# Tuning a helical minibinder, side chain by side chain

The starting design is a 91-residue minibinder that lays two helices against its target, a bacterial pyruvate:ferredoxin oxidoreductase core domain-containing protein.

Target sequence: MVEKRFRKLKGMQKEFGKPTYYGDKKAKTLFLAWGSNYGVVREAVDYLKKQKRSVAMLHFNRIYPFPRKEAIAFLKGAKEIITVENNYQGQFGNILKAETGIEVDGKILKYDGRPFTVEYILKRI

Starting binder: HEEELREIIEDFIEEMRQAFNFFIRRMRGLLRNIANAFRNGHGGDPRAIRIRQRRLAEIFEDFRDLVIETFREFFEDLRELREEIRRELHQ

Folding the sequences together gives this model.
């Protein structure tokens, strides 16, 4: 059942406005990434998977209008939801909470305007 | 075929548990937002009330849709298993 849902949604990953899922199909930890953080978060997921961690990423290329129905299909199965965002106040986490009522379990924030590194992400797990 | 039926039933139960737990998590979030608004003196704002009503409706709609999809997939899995059994009996 879960695999059927992921196959269906995975085939839709390249559609505009739909979030892109990458990683373990039954991941316990789901990283939420937005915009330019796709590559660095994907690389962190690849590293953690080699460490046998149950992880995945859900990447959003549009958050307004928020893709609520598409995101819910992935969010409901995650035990731990962690945002990775280049914003001190966690604006993406606030939008998620406003649109879905979900308060994330953790936030990896960076506010100096510089890109994330994989090491920065891994140190905060 | 007994293991396959067991897996179908276990998947259904797990999906229903996820749907229900997700509904509860969203309801708790909405209720906390309401409680915070009243604590800060803004609980009676008409715009905030309309937004909360819409969010409440969305939470129930999404739960309904998850439950319906879970049942649809469950019966589809059962039908596929029945067809598999029938094919083996004819061969």

On the binder's first helix, Phe22 rests against a largely hydrophobic patch formed by the target's Ile72, Leu75, Lys76 and Ile102, with Arg25 and Arg26 anchored alongside. The second helix presents acidic side chains to the target's Lys4, Lys8, Arg68 and Lys69.

All structures here are computed, and every effect on binding is a prediction awaiting experiment. Each step is compared with the parent sequence, meaning the best design up to that point.

## 1. Position 58

With phenylalanine in place of Glu58, the design scores far below the parent sequence. The glutamate lies against the target's Arg68 and forms a salt bridge with it. An aromatic ring cannot replace that charge pairing, which may explain why the variant finds no reliable pose.

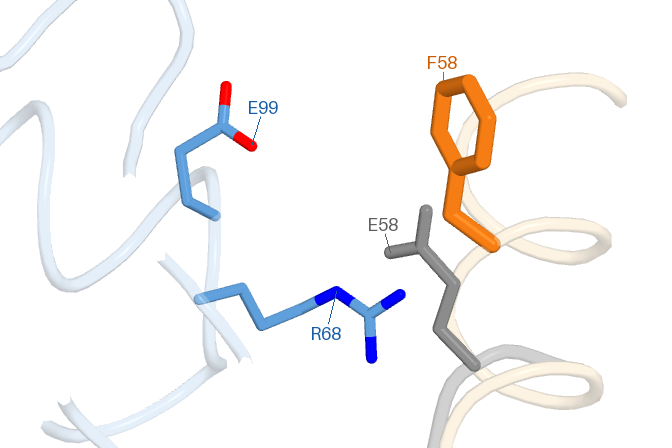
Phenylalanine in place of Glu58, overlaid on the parent's pose near target Arg68 and Glu99, with the old side chain gray, the new one orange and target residues blue. Only one of the repeated predictions is pictured each time, with dashes for its possible hydrogen bonds; the text counts only contacts that most of the models share.

## 2. Position 73

Lysine in place of Glu73 lowers predicted affinity. The glutamate only grazes the target's Lys8, yet the variant cannot be placed with confidence. A positive charge is probably unwelcome beside this basic stretch of the target.

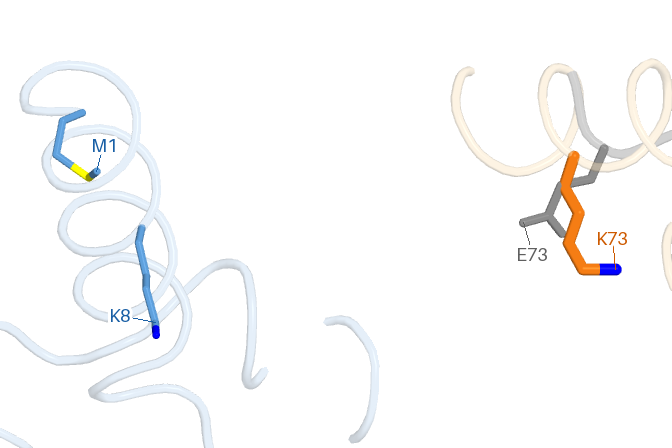
Lysine in place of Glu73, with target Met1 and Lys8.

## 3. Positions 26 and 55

Putting tyrosine in place of Arg26 and phenylalanine in place of Arg55 makes predicted affinity much lower. In the parent, Arg26 hydrogen-bonds to the backbone of target Thr100 and leans on Ile102, while Arg55 bonds to the backbone of Ala98 and pairs with Glu99. No dependable pose emerges, and either mutation could be responsible.

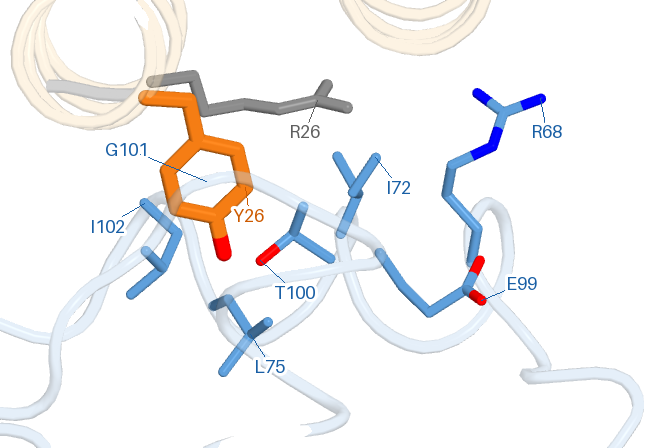
Tyrosine in place of Arg26, overlaid on the parent's pose among target residues including Arg68, Thr100 and Ile102.

## 4. Positions 11 and 33

A design with glutamate in place of Asp11 and glutamine in place of Asn33 scores above the parent. Asp11 rests on the target's Met1, whereas Glu11 touches Val2 and forms salt bridges with Arg5 and Lys26. Gln33 hydrogen-bonds to the backbone of target Lys97, where the asparagine has no lasting contact. The binder's Glu73 and Asp77 also pair with Arg5.

Each new side chain is one methylene longer, so added reach is a plausible explanation, although the credit cannot be divided. Both mutations are carried forward.

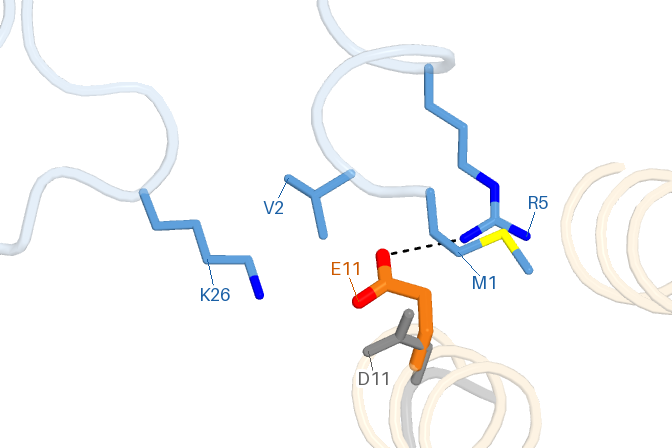
Glutamate in place of Asp11, with target Met1, Val2, Arg5 and Lys26.

## 5. Position 22

Predicted affinity is higher with methionine in place of Phe22. Methionine keeps the ring's contacts with target Leu75, Lys76 and Ile102 but gives up Ile72. The binder's Arg26 now rests on Ile72 instead of Thr100, and its Leu66 leaves Ile72. A flexible hydrophobic chain may let the helices settle more comfortably here. Met22 joins the parent sequence.

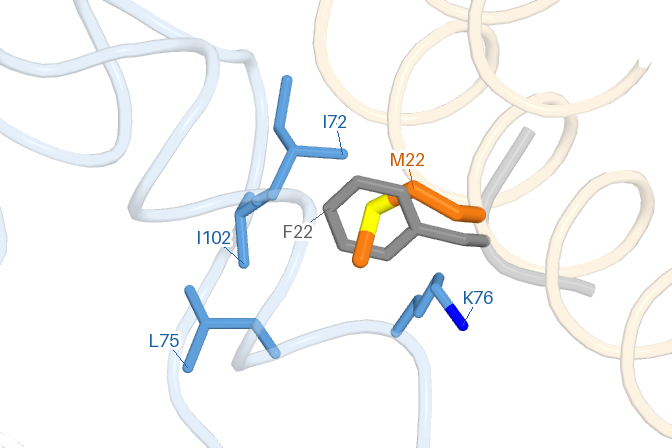
Methionine in place of Phe22, with target Ile72, Leu75, Lys76 and Ile102.

## 6. Positions 25 and 32

Together, methionine in place of Arg25 and glutamate in place of Arg32 score far below the parent. Arg25 lies across target Ile81 and Ile102, hydrogen-bonds to the backbone of Glu103 and pairs with Asp105. Arg32 forms a salt bridge with Glu103. The variant's pose is uncertain, perhaps because it removes positive charge from this acidic region and adds a negative one.

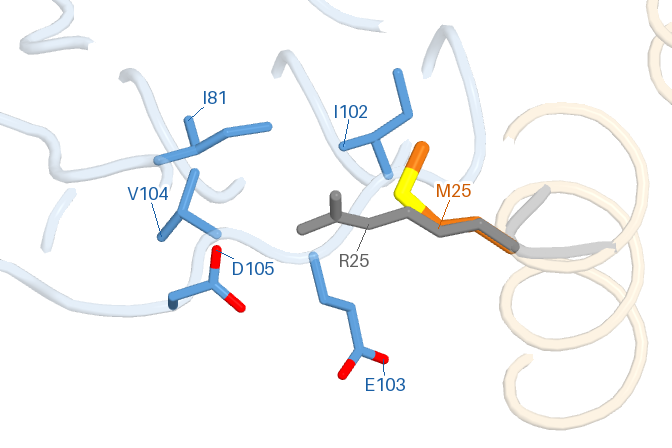
Methionine in place of Arg25, overlaid on the parent's pose near target Ile81, Ile102, Glu103 and Asp105.

## 7. Position 73

Aspartate in place of Glu73 leaves predicted affinity about the same. Glutamate rests against the target's Arg5, while the shorter aspartate merely brushes Arg5 and Lys8. The salt bridge from binder Glu61 to target Lys69 also disappears. Given the result with lysine, charge seems to matter more than length here. The parent keeps Glu73.

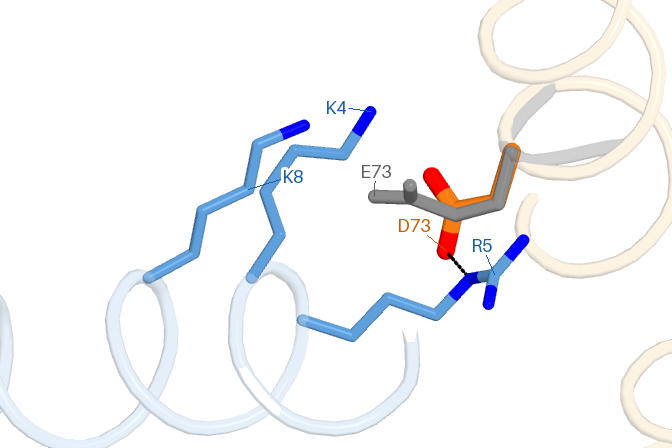
Aspartate in place of Glu73, with target Lys4, Arg5 and Lys8.

## 8. Position 32

With glutamine in place of Arg32, the design scores level with the parent. The salt bridge to target Glu103 gives way to a glancing contact, so that pairing appears dispensable. This hints that the drop in step 6 comes from losing Arg25, introducing Glu32, or both. Arg32 stays.

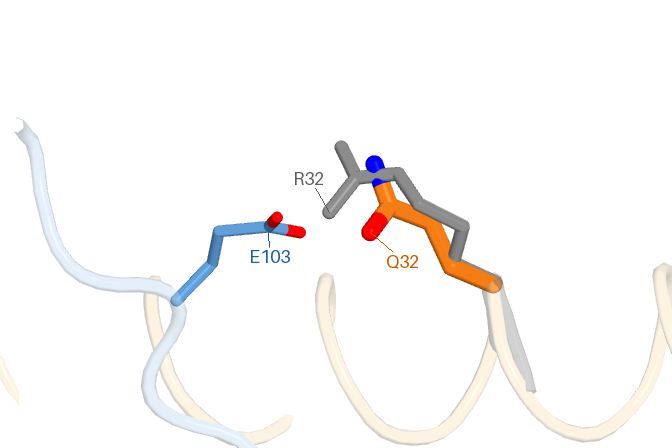
Glutamine in place of Arg32, beside target Glu103.

## 9. Position 55

Leucine in place of Arg55 raises predicted affinity. The arginine's hydrogen bond to the backbone of target Ala98 and its salt bridge with Glu99 are gone, and leucine nestles against Thr100 instead. Elsewhere, binder Glu11 loses its pairing with target Lys26, and binder Arg32 lies less closely against Glu103.

Exposed salt bridges compete with water, so a compact nonpolar contact may be worth more at this spot. Leu55 is carried forward.

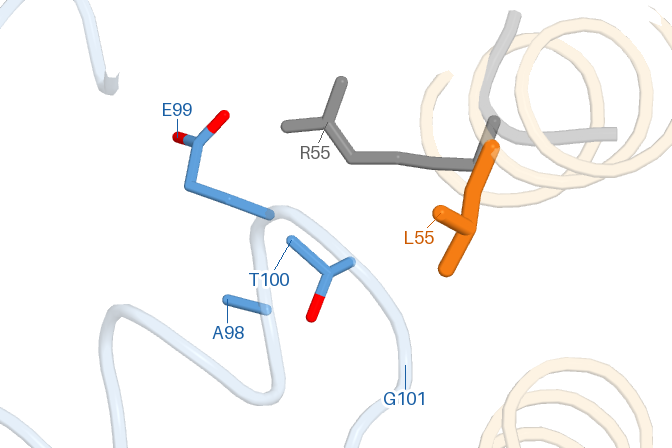
Leucine in place of Arg55, with target Ala98, Glu99, Thr100 and Gly101.

## 10. Positions 22 and 26

Predicted affinity is far lower with leucine in place of Met22 and histidine in place of Arg26. Both original residues touch the target's hydrophobic patch, and the variant has no convincing pose. Branched leucine may fit differently, and histidine may fall short of the Thr100 backbone, but their effects cannot be separated.

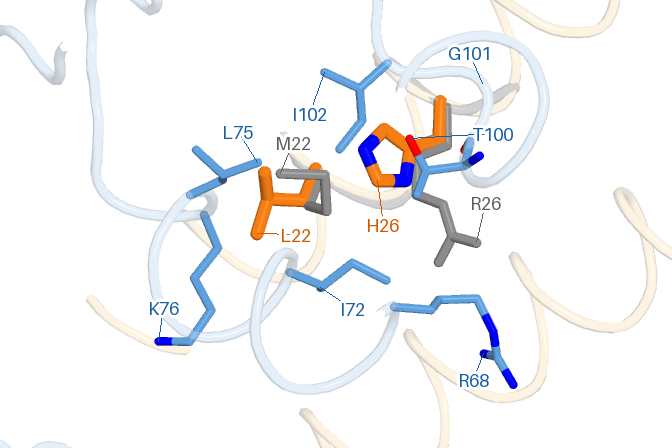
Leucine in place of Met22 and histidine in place of Arg26, overlaid on the parent's pose near target Ile72, Leu75, Thr100 and Ile102.

## 11. Position 15

Leucine in place of Glu15 scores well below the parent, by a large margin. The glutamate forms a salt bridge with target Lys76, at the rim of the hydrophobic patch. Leucine offers that lysine no charged partner, and the pose becomes unreliable, suggesting that this pairing helps position the first helix.

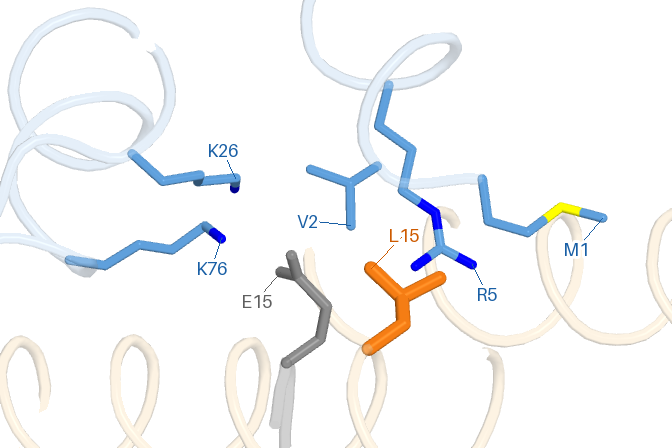
Leucine in place of Glu15, overlaid on the parent's pose with target residues including Arg5 and Lys76.

## 12. Position 61

Tryptophan in place of Glu61 makes no real difference to predicted affinity. The salt bridge to target Lys69 is lost and the ring finds no steady partner, while binder Glu11 regains target Lys26. The binder's Asp62 and Asp65 also pair with Lys69, which probably makes Glu61 redundant. The parent is unchanged.

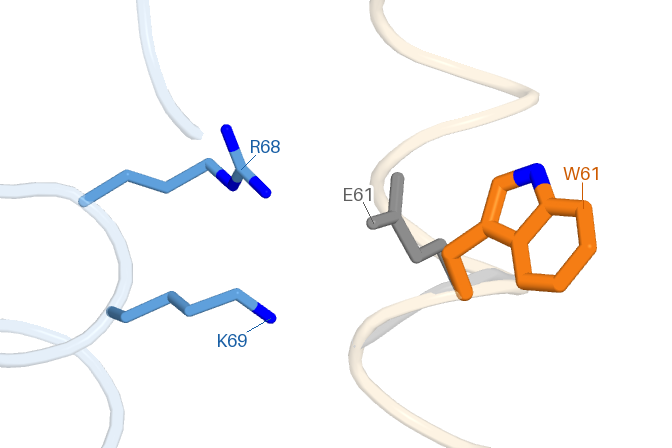
Tryptophan in place of Glu61, with target Arg68 and Lys69.

## 13. Positions 26 and 62

The combination of methionine in place of Arg26 and alanine in place of Asp62 scores far below the parent, with no trustworthy pose. Methionine cannot reproduce the arginine's hydrogen bond to the target's Thr100 backbone. Alanine cannot supply the aspartate's salt bridges to Arg68 and Lys69. Every replacement of Arg26 so far has fared poorly, though always alongside another mutation.

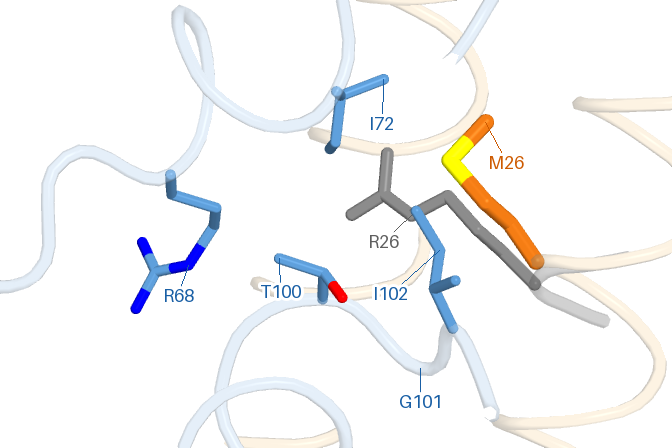
Methionine in place of Arg26, with target Arg68, Ile72, Thr100, Gly101 and Ile102.

## 14. Positions 55 and 61

Phenylalanine in place of Leu55, with histidine in place of Glu61, gives a much lower predicted affinity. The ring spreads over target Glu99, Thr100 and Gly101, while histidine makes no stable contact. Binder Gln33 loses its bond to target Lys97, and Asp62 its bridge to Lys69, although Met22 gains Ile72 and Glu11 gains Lys26.

Since position 61 tolerates tryptophan, the bulk of Phe55 is the likelier cause, but it is never tested alone.

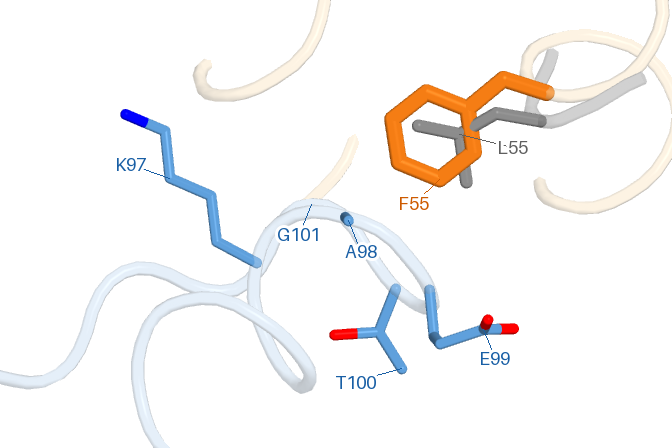
Phenylalanine in place of Leu55, with target Lys97 through Gly101.

## 15. Position 73

Aspartate in place of Glu73, now on the Leu55 background, again scores about even with the parent. Both acids rest against target Arg5 and pair with its charge. Aspartate adds a backbone hydrogen bond with that residue, while binder Glu61 loses target Lys69. Either acid seems to serve, and Glu73 remains.

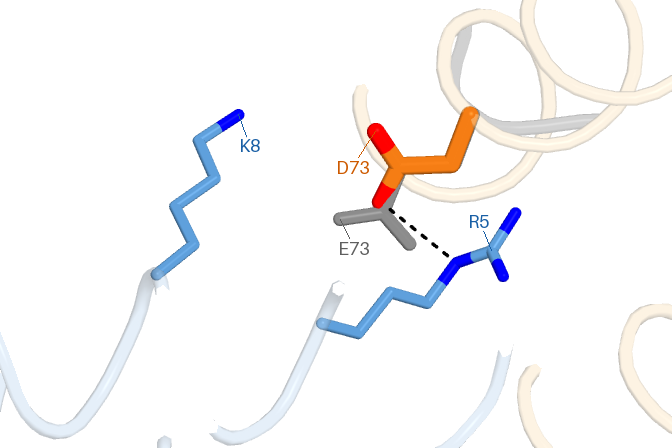
Aspartate in place of Glu73, with target Arg5 and Lys8.

## 16. Position 29

With histidine in place of Gly29, predicted affinity is lower. Glycine only skims the target's Gly101 and Glu103. Histidine presses against Lys97 and Gly101, and the hydrogen bond from binder Gln33 to the Lys97 backbone disappears. The ring may crowd a spot where the helix needs to approach closely.

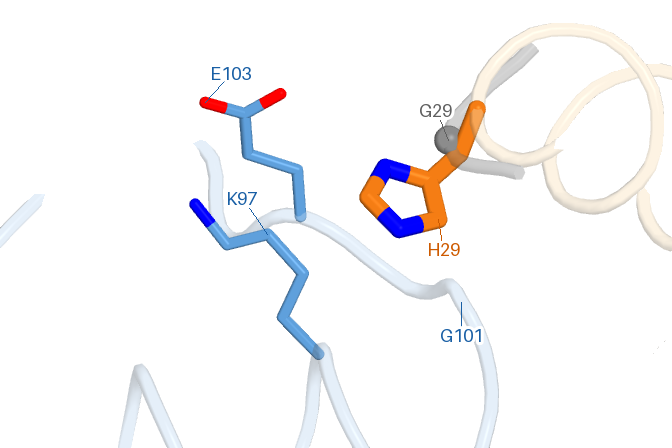
Histidine in place of Gly29, with target Lys97, Gly101 and Glu103.

## 17. Position 66

Isoleucine in place of Leu66 scores on a par with the parent. Both side chains lie against target Lys76, so the position of the branch seems to matter little. Binder Glu61 loses its bridge to target Lys69 without evident cost. Leu66 is retained.

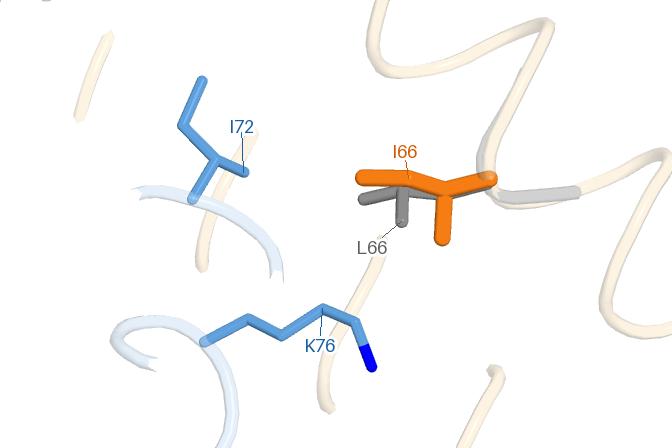
Isoleucine in place of Leu66, with target Ile72 and Lys76.

## What this target wants

The best design is the one from step 9, carrying Glu11, Met22, Gln33 and Leu55. It scores far above the starting design, and its interface is predicted with confidence.

Final binder: HEEELREIIEEFIEEMRQAFNMFIRRMRGLLRQIANAFRNGHGGDPRAIRIRQRLLAEIFEDFRDLVIETFREFFEDLRELREEIRRELHQ

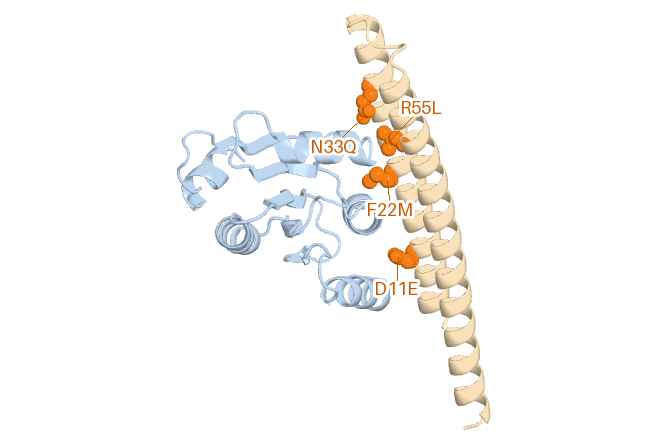
The final complex, with the target pale blue, the binder pale orange and side chains that differ from the start as orange spheres.

The predictions favor moderately sized hydrophobic side chains at two binder positions: methionine at 22, against the target's Leu75, Lys76 and Ile102, and leucine at 55, against Thr100. Arg25 and Arg26 look worth keeping for their packing and backbone hydrogen bonds, though neither is tested alone. The longer Glu11 and Gln33 are favored as a pair, reaching target Arg5 and Lys97.

The target's basic residues call for acidic partners. The clearest cases are binder Glu15 facing Lys76 and Glu58 facing Arg68, with support for either acid at 73 near Arg5 and, less directly, for Asp62 between Arg68 and Lys69. Binder positions 32, 61 and 66 tolerate the single mutations tried.

The models argue against leucine at 15, phenylalanine at 58, a positive charge at 73, bulk at 29 and probably an aromatic ring at 55. On this surface, matching charge and a comfortable fit appear to count for more than simply touching more of the target.